Client: My target is a bacterial acylphosphatase: METRCYTVTGRVQGVGFRFTARQTARKLEIKGWVRNNPDGSVTVLAHAERHALDALESFLQRGPYGARVDGVDVEIVENTDVGEEFHVRH

My starting nanobody is: QVQLQESGGGLVQAGGSLRLSCAASGTTANIKTMGWYRQAPGKERELVAGISIFGIIKYADSVKGRFTISRDNAKNTVYLQMNSLKPEDTAVYYCAVSSGYSRFRASSVDYWGQGTQVTVSS

Co-folded model of the target and the binder:
């Protein structure tokens, strides 16, 4: 188990990114959250086994239909404020 | 145009504690991540601890359990509580700020403080 924080850049807001990320994360049993940032990027905080996180990361690199993902930065971070589910935050 | 003022460094015996503070002033509205890096002679500057505007925290493995980072958003100030200090912690400690939401790398730093010396004697 580890906690990763992703920053996704590109045309990634207003394209169903957060909704699709939540669906993917829940299928993989990943806990955490996703939110839009004021600068147009998306932050994803995810806590799970490494293989599940690698699968989520692959989705983040692709994005949903209509998105253009220009980059995905990743940091391994402290496991704080992660609940029992995966949520969209505003 | 952000100015960073570090304080709290000094000389301490092994096993001791220090608390570093860094206050940001100027055009601080875009500061999203604050943190501490350190540089020992002959080594590269390395992350010690970072904290984002969302409260996301990263520690270097070498300081986990001993150091605690916190921030006071009202004062635009970041703190580093350093407990159980070791001679290996001896370095110049730099305050750092970034407009990135959760990037904890030296290459992402927009502004650096002047540095404060921490020396841990055995």
């Amino acid at each position: 188990m580890e906690t990763r924080c992703y920053t996704v850049t590109g045309r990634v807001q207003g394209v169903g990114f957060r909704f699709t990320a939540r669906q993917t994360a829940r299928k993989l049993e990943i806990k955490g959250w996703v939110r839009n940032n004021p600068d147009g990027s998306v932050t994803v905080l995810a806590h799970a086994e490494r293989h599940a996180l690698d699968a989520l990361e692959s989705f983040l690199q692709r994005g949903p239909y209509g998105a253009r993902v220009d980059g995905v930065d990743v940091e391994i971070v402290e496991n704080t404020d992660v609940g029992e589910e995966f949520h969209v935050r505003h | 145009q952000v100015q960073l003022q570090e304080s709290g460094g000094g000389l301490v015996q092994a096993g001791g504690s220090l608390r570093l503070s860094c206050a940001a002033s100027g055009t601080t509205a875009n500061i999203k991540t604050m943190g501490w890096y350190r540089q020992a002679p002959g080594k590269e500057r390395e992350l010690v601890a970072g904290i984002s505007i969302f409260g996301i925290i990263k520690y270097a493995d070498s300081v986990k359990g001993r150091f605690t980072i916190s921030r006071d958003n009202a004062k635009n100030t970041v703190y580093l509580q350093m407990n159980s200090l070791k001679p290996e912690d001896t370095a110049v400690y730099y305050c750092a700020v970034s407009s990135g939401y959760s990037r904890f790398r030296a290459s992402s730093v927009d502004y650096w403080g002047q540095g404060t010396q921490v020396t841990v004697s055995s």

How does it sit on the target?

Consultant: Every structure and outcome here is computed, and none comes from a binding measurement. Numbering is sequential along each chain, with no antibody scheme.

In the nanobody's CDR2, Phe54 and Ile56 rest on target strands around Trp33. Ile57, Lys58, Tyr59 and framework Lys64 meet the target stretch from Glu75 to Glu78. In CDR3, Tyr101 lies against target Asn37, Pro38 and Asp39, while Arg103, Phe104 and Arg105 gather around target Asp73 and Glu75. This design is our first baseline.

Client: Ile56 touches target Cys5, Trp33 and Val77, and Tyr59 touches target Glu78. Would tyrosine in place of Ile56 and phenylalanine in place of Tyr59 leave binding unaffected?

Consultant: No, predicted binding drops sharply, and no reliable pose emerges. Tyrosine may be too bulky for isoleucine's hydrophobic niche, though either edit could be responsible.

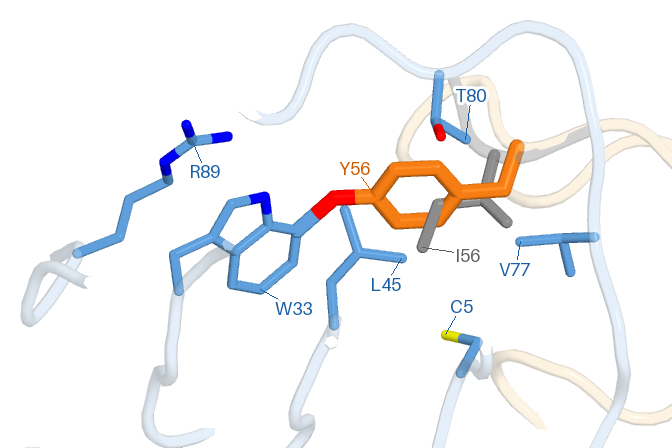
Tyrosine in place of Ile56 near target Cys5, Trp33, Leu45 and Val77, with the old side chain gray, the new one orange and target residues blue. These views use one predicted model apiece and draw its polar contacts as dashes; some don't hold up in repeat predictions, and the text doesn't count them.

Client: Phe54 rests on target Trp33, Arg35 and Thr43. Phe104 touches target Glu75 and Val77, with a backbone hydrogen bond to the former. What's the verdict on tryptophan in place of Phe54 and alanine in place of Phe104?

Consultant: Unfavorable: much weaker predicted binding. The nanobody cannot be placed with confidence. The larger ring might crowd the site, or alanine might give up important packing.

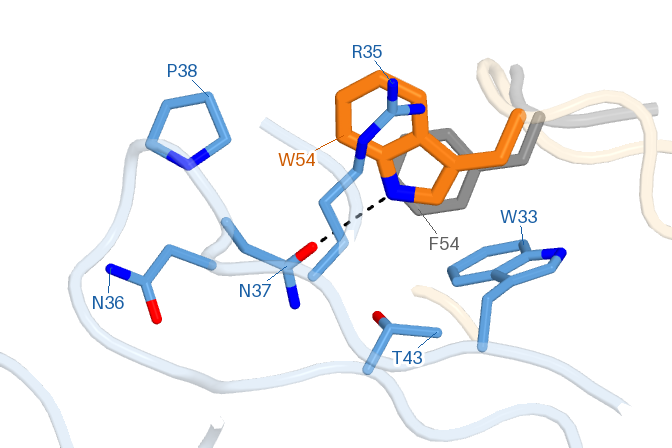
Tryptophan in place of Phe54, with target Trp33, Arg35, Asn37 and Thr43.

Client: Ser102 grazes target Cys5 and Glu75, and Ala106 has no lasting contact. How do glycine in place of Ser102 and leucine in place of Ala106 affect the bound state?

Consultant: It is predicted to be stabilised, and both edits join the baseline. Gly102 brushes target Cys5, Thr7 and Glu75, Leu106 finds no steady partner, and the nanobody's Phe54 loses target Thr43. These contacts don't explain the gain, though glycine may let the loop settle more easily.

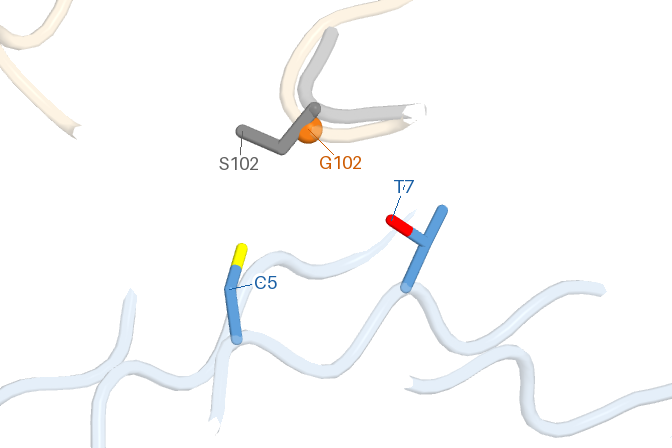
Glycine in place of Ser102, beside target Cys5 and Thr7.

Client: Phe54 now touches target Trp33 and Arg35. Would tryptophan in place of Phe54, alone, mature affinity?

Consultant: Yes, predicted affinity improves, making this the baseline. Trp54 keeps both contacts, reaches target Thr43 and hydrogen-bonds to target Asn37. Its broader ring and NH group probably suit this partly polar patch. That points to Ala104 as the likelier problem in the earlier pair.

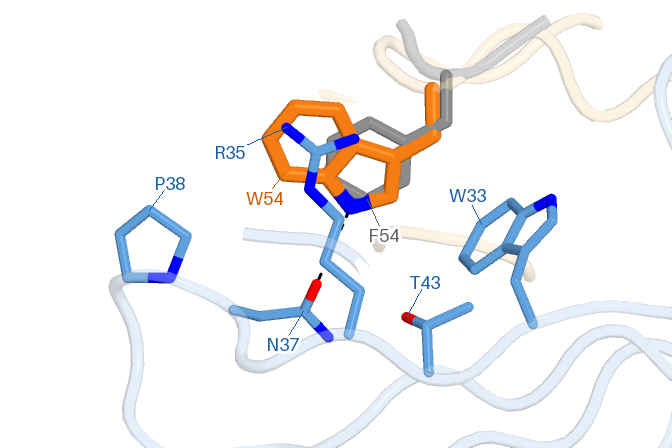
Tryptophan in place of Phe54, among target Trp33, Arg35, Asn37, Pro38 and Thr43.

Client: Gly55 only skims target Thr80. Which way does asparagine in place of Gly55 shift affinity?

Consultant: Neither way; predicted affinity is about the same, so the baseline stays. Asn55 skims the same residue, apparently finding no useful partner for its amide.

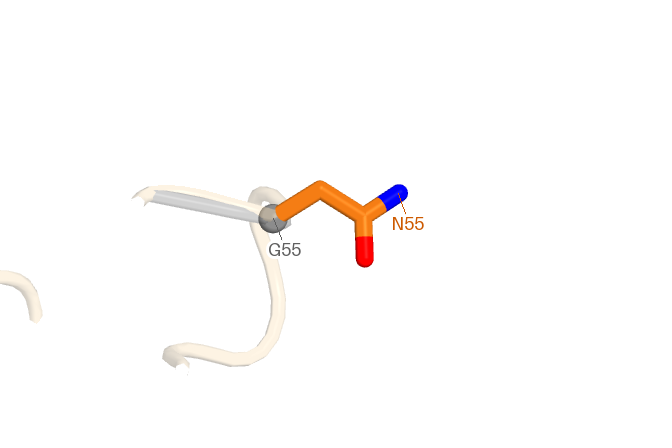
Asparagine in place of Gly55, with no target residue close enough to draw.

Client: Phe104 lies on target Glu75 and Val77, and Arg105 forms salt bridges with target Asp73 and Glu75. How would binding shift with leucine in place of Phe104 and lysine in place of Arg105?

Consultant: It is expected to weaken greatly. Leu104 has no stable contact, and Lys105 bridges only to target Asp73. Preserving hydrophobicity and charge seems insufficient, although this variant cannot separate the two losses.

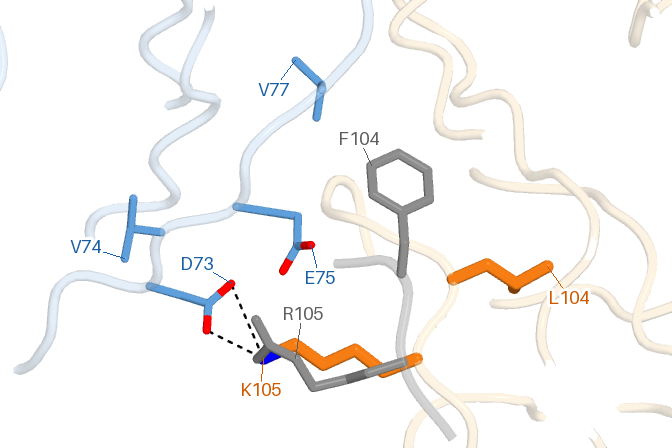
Leucine in place of Phe104 and lysine in place of Arg105, near target Asp73, Glu75 and Val77.

Client: Gly102 brushes target Cys5, Thr7 and Glu75, and Phe104 covers target Glu75 and Val77. Is binding unaffected by tyrosine in place of Gly102 and valine in place of Phe104?

Consultant: No, computed binding falls steeply. Tyr102 lies against target Asn37, Pro38 and Asp39. Val104 keeps the backbone bond without the packing, and the nanobody's Lys58 loses its salt bridge to target Glu75. Together the edits seem to displace the loop.

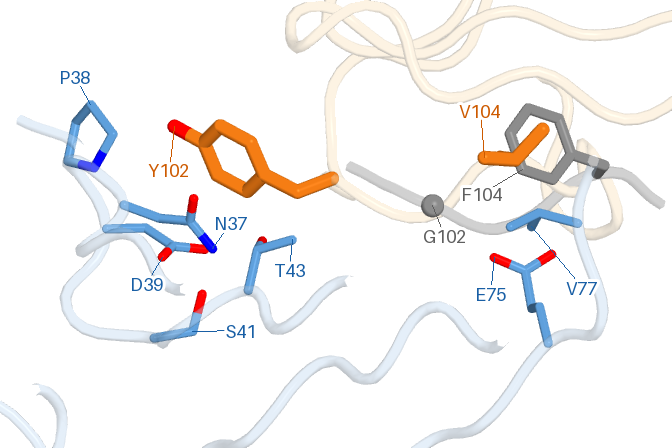
Tyrosine in place of Gly102 and valine in place of Phe104, near target Asn37, Pro38, Asp39 and Glu75, with the old binder laid onto the new pose.

Client: Gly55 lightly touches target Thr80, as Gly102 does target Cys5, Thr7 and Glu75. What's the verdict on threonine in place of Gly55 and isoleucine in place of Gly102?

Consultant: Unfavorable: far weaker modelled binding. Thr55 grazes target Asn79 and Thr80, and Ile102 presses on target Cys5. The nanobody's Ile56 trades target Cys5 for Leu45, its Trp54 loses the hydrogen bond, and its Phe104 stops packing against target Glu75. The added bulk may push neighbours out of position.

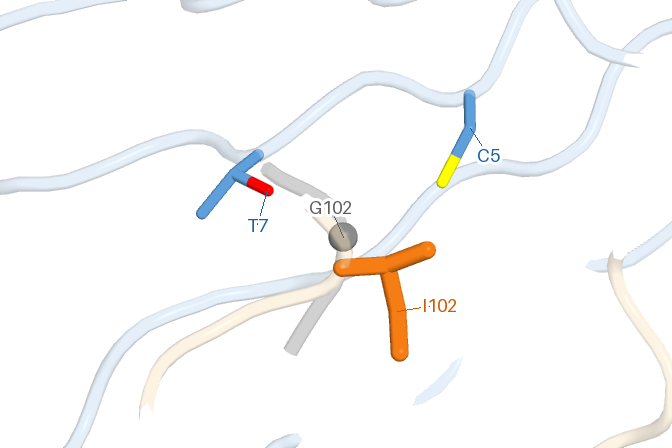
Isoleucine in place of Gly102, beside target Cys5 and Thr7.

Client: Arg103 rests against target Asp73 in a salt bridge, and Phe104 meets target Glu75 and Val77. What do tyrosine in place of Arg103 and isoleucine in place of Phe104 do to the bound state?

Consultant: It is strongly destabilised in the prediction. Tyr103 touches and hydrogen-bonds to target Glu75, while Ile104 disengages. The new bond probably cannot repay the lost charge pair and aromatic packing.

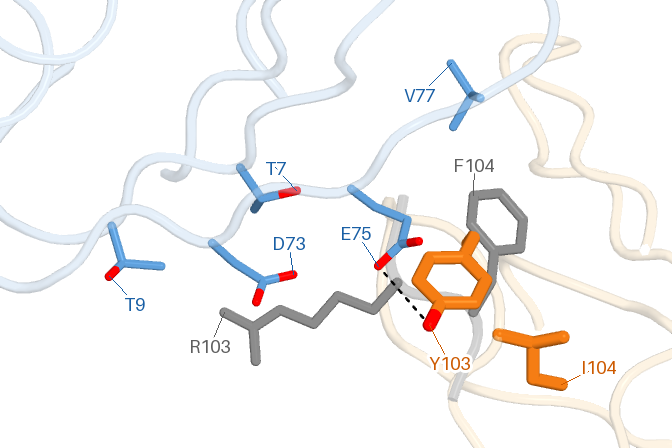
Tyrosine in place of Arg103 and isoleucine in place of Phe104, near target Asp73, Glu75 and Val77.

Client: Ser98 in CDR3 has no regular target contact. Would glycine in place of Ser98 mature affinity?

Consultant: No, predicted affinity stays flat, and the baseline keeps serine. Gly98 makes no regular contact either, so the side chain probably contributes little.

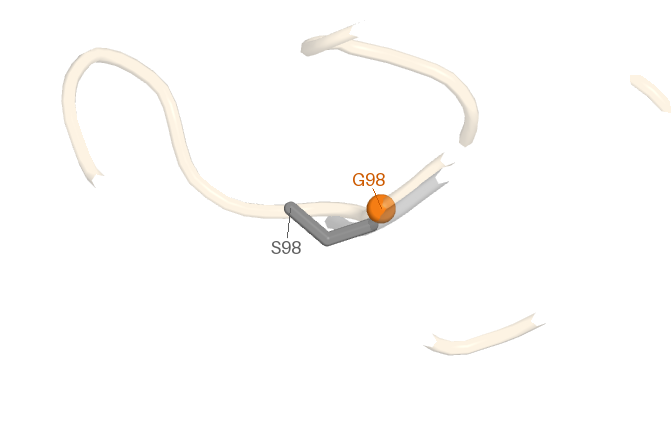
Glycine in place of Ser98, with no target residue near enough to show.

Client: Given Gly102's faint contact with target Cys5, Thr7 and Glu75, which way does aspartate in place of Gly102 move affinity?

Consultant: Downward, by a large predicted margin. Asp102 meets target Cys5 and hydrogen-bonds to target Thr43, but the nanobody's Arg103 loses its packing against target Asp73. Extra contacts need not help: the loop may need glycine's small size or flexibility, and nearby target acids may repel the new charge.

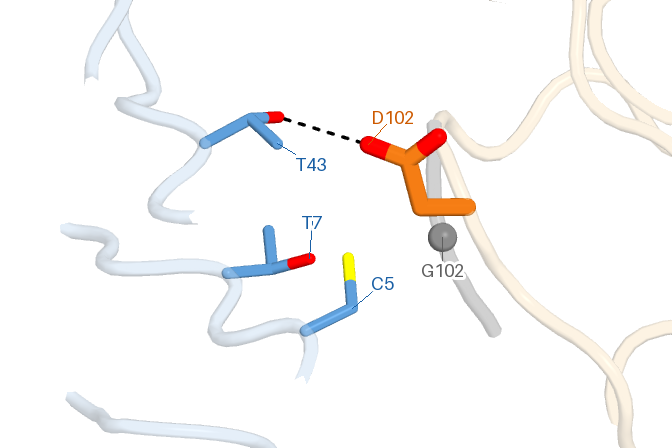
Aspartate in place of Gly102, with target Cys5, Thr7 and Thr43.

Client: Ile56 nestles against target Cys5, Trp33 and Val77, and Arg103 pairs with target Asp73. How would binding shift with asparagine in place of Ile56 and tyrosine in place of Arg103?

Consultant: It is predicted to weaken severely, leaving no trustworthy pose. Putting a polar amide in a hydrophobic patch and removing a salt bridge could both contribute.

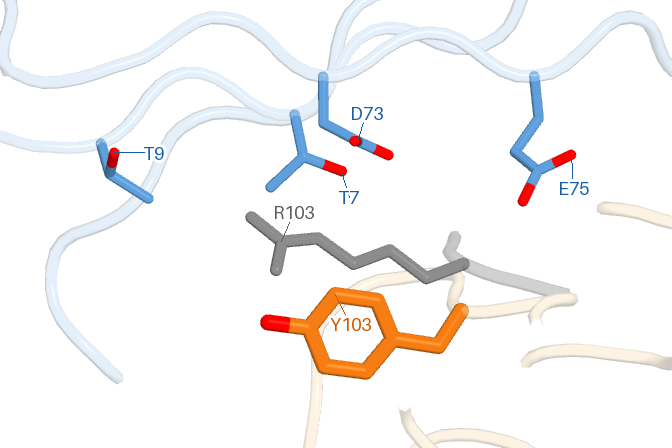
Tyrosine in place of Arg103 near target Asp73 and Glu75, with the variant laid onto the earlier design's pose.

Client: Tyr101 covers target Asn37, Pro38 and Asp39, and Phe104 covers target Glu75 and Val77. Would lysine in place of Tyr101 and valine in place of Phe104 leave binding unchanged?

Consultant: No, predicted binding drops a long way. Lys101 only grazes target Asp39, and Val104 moves to target Cys5. The nanobody's Gly55, Ile56 and Leu106 gain contacts, but its Trp54 loses the hydrogen bond and its Arg105 the bridge to target Glu75. Removing both rings seems to shift the whole fit.

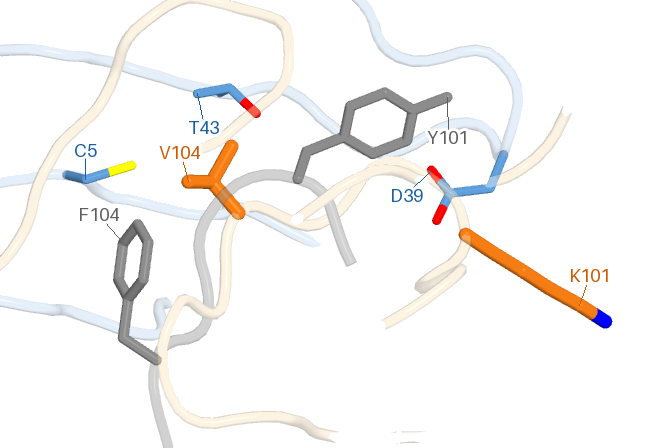
Lysine in place of Tyr101 and valine in place of Phe104, near target Cys5, Asp39 and Thr43, with the old binder laid onto the new pose.

Client: Arg105 bridges to target Asp73 and Glu75. What's the verdict on serine in place of Arg105?

Consultant: Indifferent: no real predicted change, so arginine stays. Ser105 hardly reaches target Glu75, and the nanobody's Phe104 loses target Val77. These salt bridges look dispensable, perhaps because water competes for the charges. That suggests Leu104 is the costlier half of its pairing with Lys105.

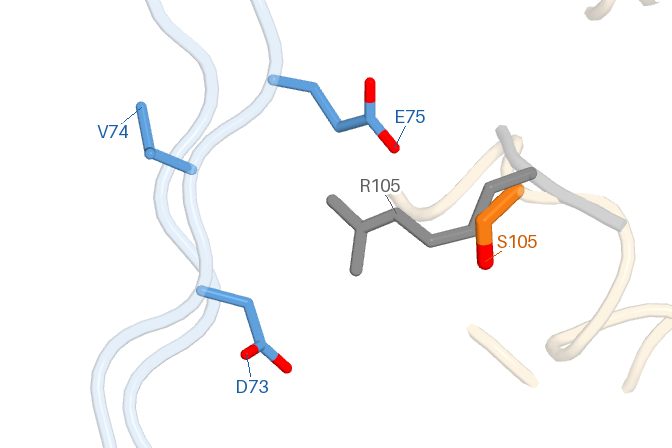
Serine in place of Arg105, beside target Asp73, Val74 and Glu75.

Client: Trp54 lies on target Trp33, Arg35 and Thr43 and bonds to target Asn37, while Tyr59 touches target Glu78. How do histidine in place of Trp54 and glutamine in place of Tyr59 affect the bound state?

Consultant: It is predicted to be greatly destabilised. Yet both positions keep their partners, His54 adds a hydrogen bond to target Arg35, and the nanobody's Ile56 gains target Leu45. The contacts leave this drop unexplained.

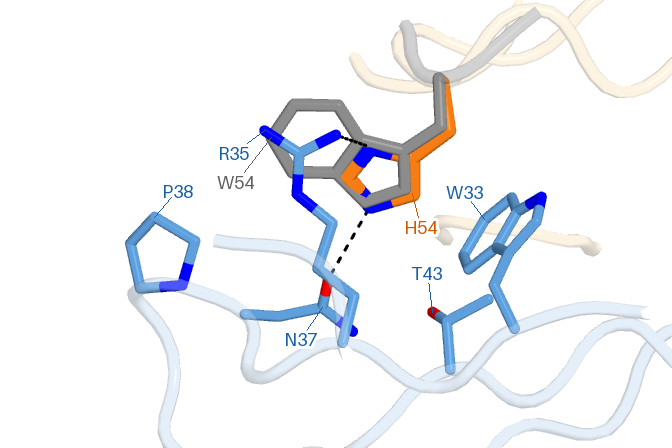
Histidine in place of Trp54, among target Trp33, Arg35, Asn37 and Thr43.

Client: Neither Ala29 in CDR1 nor Gly100 in CDR3 consistently touches the target. Would serine in place of each mature affinity?

Consultant: Yes, computed affinity rises, and both join the baseline. Neither serine holds a target contact, so the interface offers no direct explanation. One or both might steady a loop.

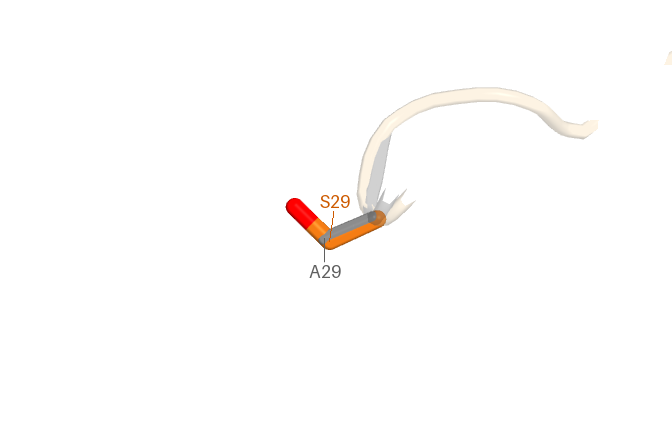
Serine in place of Ala29, with no target residue within drawing range.

Client: Tyr59 leans on target Glu78, and Gly102 skims target Cys5, Thr7 and Glu75. Where does affinity go with methionine in place of Tyr59 and isoleucine in place of Gly102?

Consultant: Sharply downward, in the prediction. Met59 scarcely reaches its partner. Ile102 spreads across target Cys5 to Thr7 and Asp73 to Glu75, but the nanobody's Tyr101 loses target Pro38 and its Phe104 loses the backbone bond. Isoleucine may wedge the loop away, though methionine could share the blame.

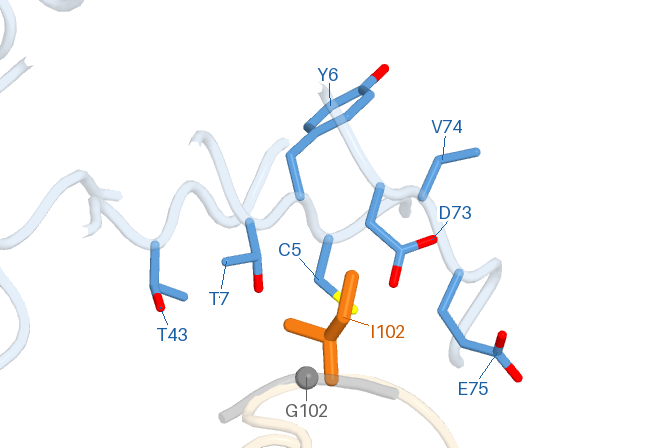
Isoleucine in place of Gly102, near target Cys5, Tyr6, Thr7, Asp73, Val74 and Glu75.

Client: Ile57 touches target Glu78, and their backbones share a hydrogen bond. How would binding shift with valine in place of Ile57?

Consultant: It is not expected to shift, and the baseline stands. Val57 keeps both interactions, probably because a similar branched side chain leaves the backbone undisturbed.

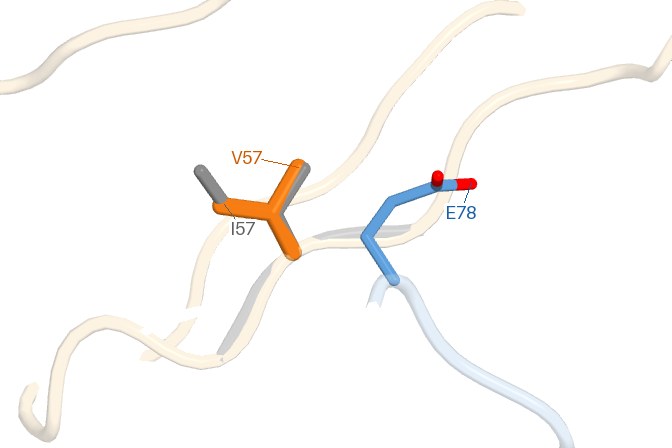
Valine in place of Ile57, beside target Glu78.

Client: Trp54 contacts target Trp33, Arg35, Asn37 and Thr43. Is it true that lysine in place of Trp54 leaves binding unaffected?

Consultant: No, predicted binding falls heavily, with no dependable pose. Lysine probably cannot replace the broad ring, and its charge may repel target Arg35.

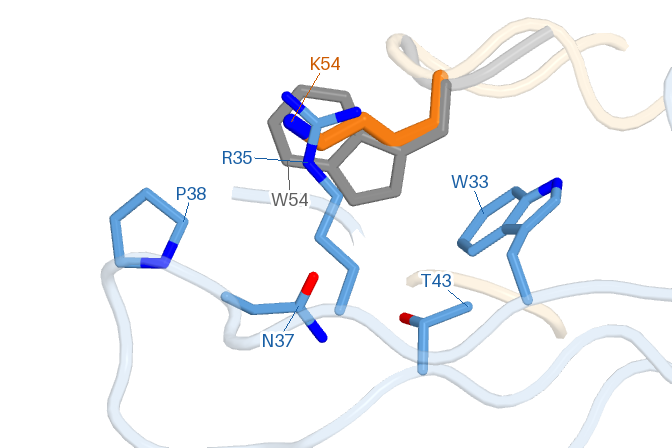
Lysine in place of Trp54 near target Trp33, Arg35, Asn37 and Thr43, with the variant laid onto the earlier design's pose.

Client: Which design comes out best overall?

Consultant: The predictions favor this one: QVQLQESGGGLVQAGGSLRLSCAASGTTSNIKTMGWYRQAPGKERELVAGISIWGIIKYADSVKGRFTISRDNAKNTVYLQMNSLKPEDTAVYYCAVSSSYGRFRLSSVDYWGQGTQVTVSS

It carries serine in place of Ala29 and Gly100, tryptophan in place of Phe54, glycine in place of Ser102 and leucine in place of Ala106. Its interface is confidently modelled, and its predicted binding is far better than the starting design's.

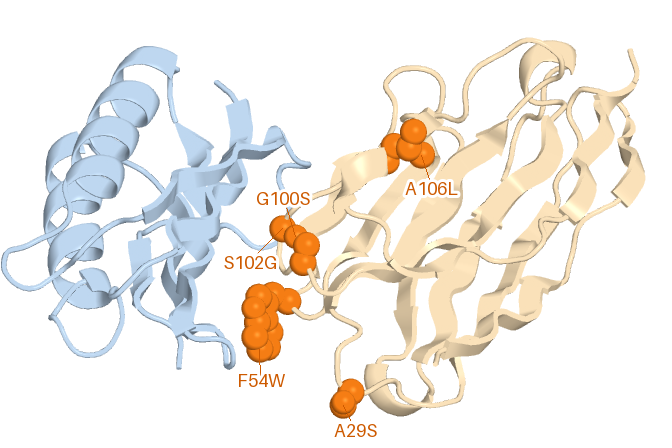
The final complex, with the target pale blue, the binder pale orange and side chains that differ from the start as orange spheres.

Client: So what does this target want from a binder?

Consultant: The predictions favor tryptophan at binder position 54, against target Trp33, Arg35, Asn37 and Thr43, and phenylalanine at 104, against target Glu75 and Val77. They also favor keeping the binder's hydrophobic Ile56, aromatic Tyr59 and Tyr101, and positive Arg103, although the evidence for these and for Phe104 comes only from paired edits.

The binder's Lys58 and Lys64 pair with target Glu75 and Glu78, but their importance is untested. Binder position 57 supplies a backbone bond and accepts valine, while 55 tolerates asparagine, 98 glycine and 105 serine.

Glycine is preferred at binder position 102. The predictions argue against bulk or negative charge there, against lysine at 54, and against trading the ring at 104 for an aliphatic side chain.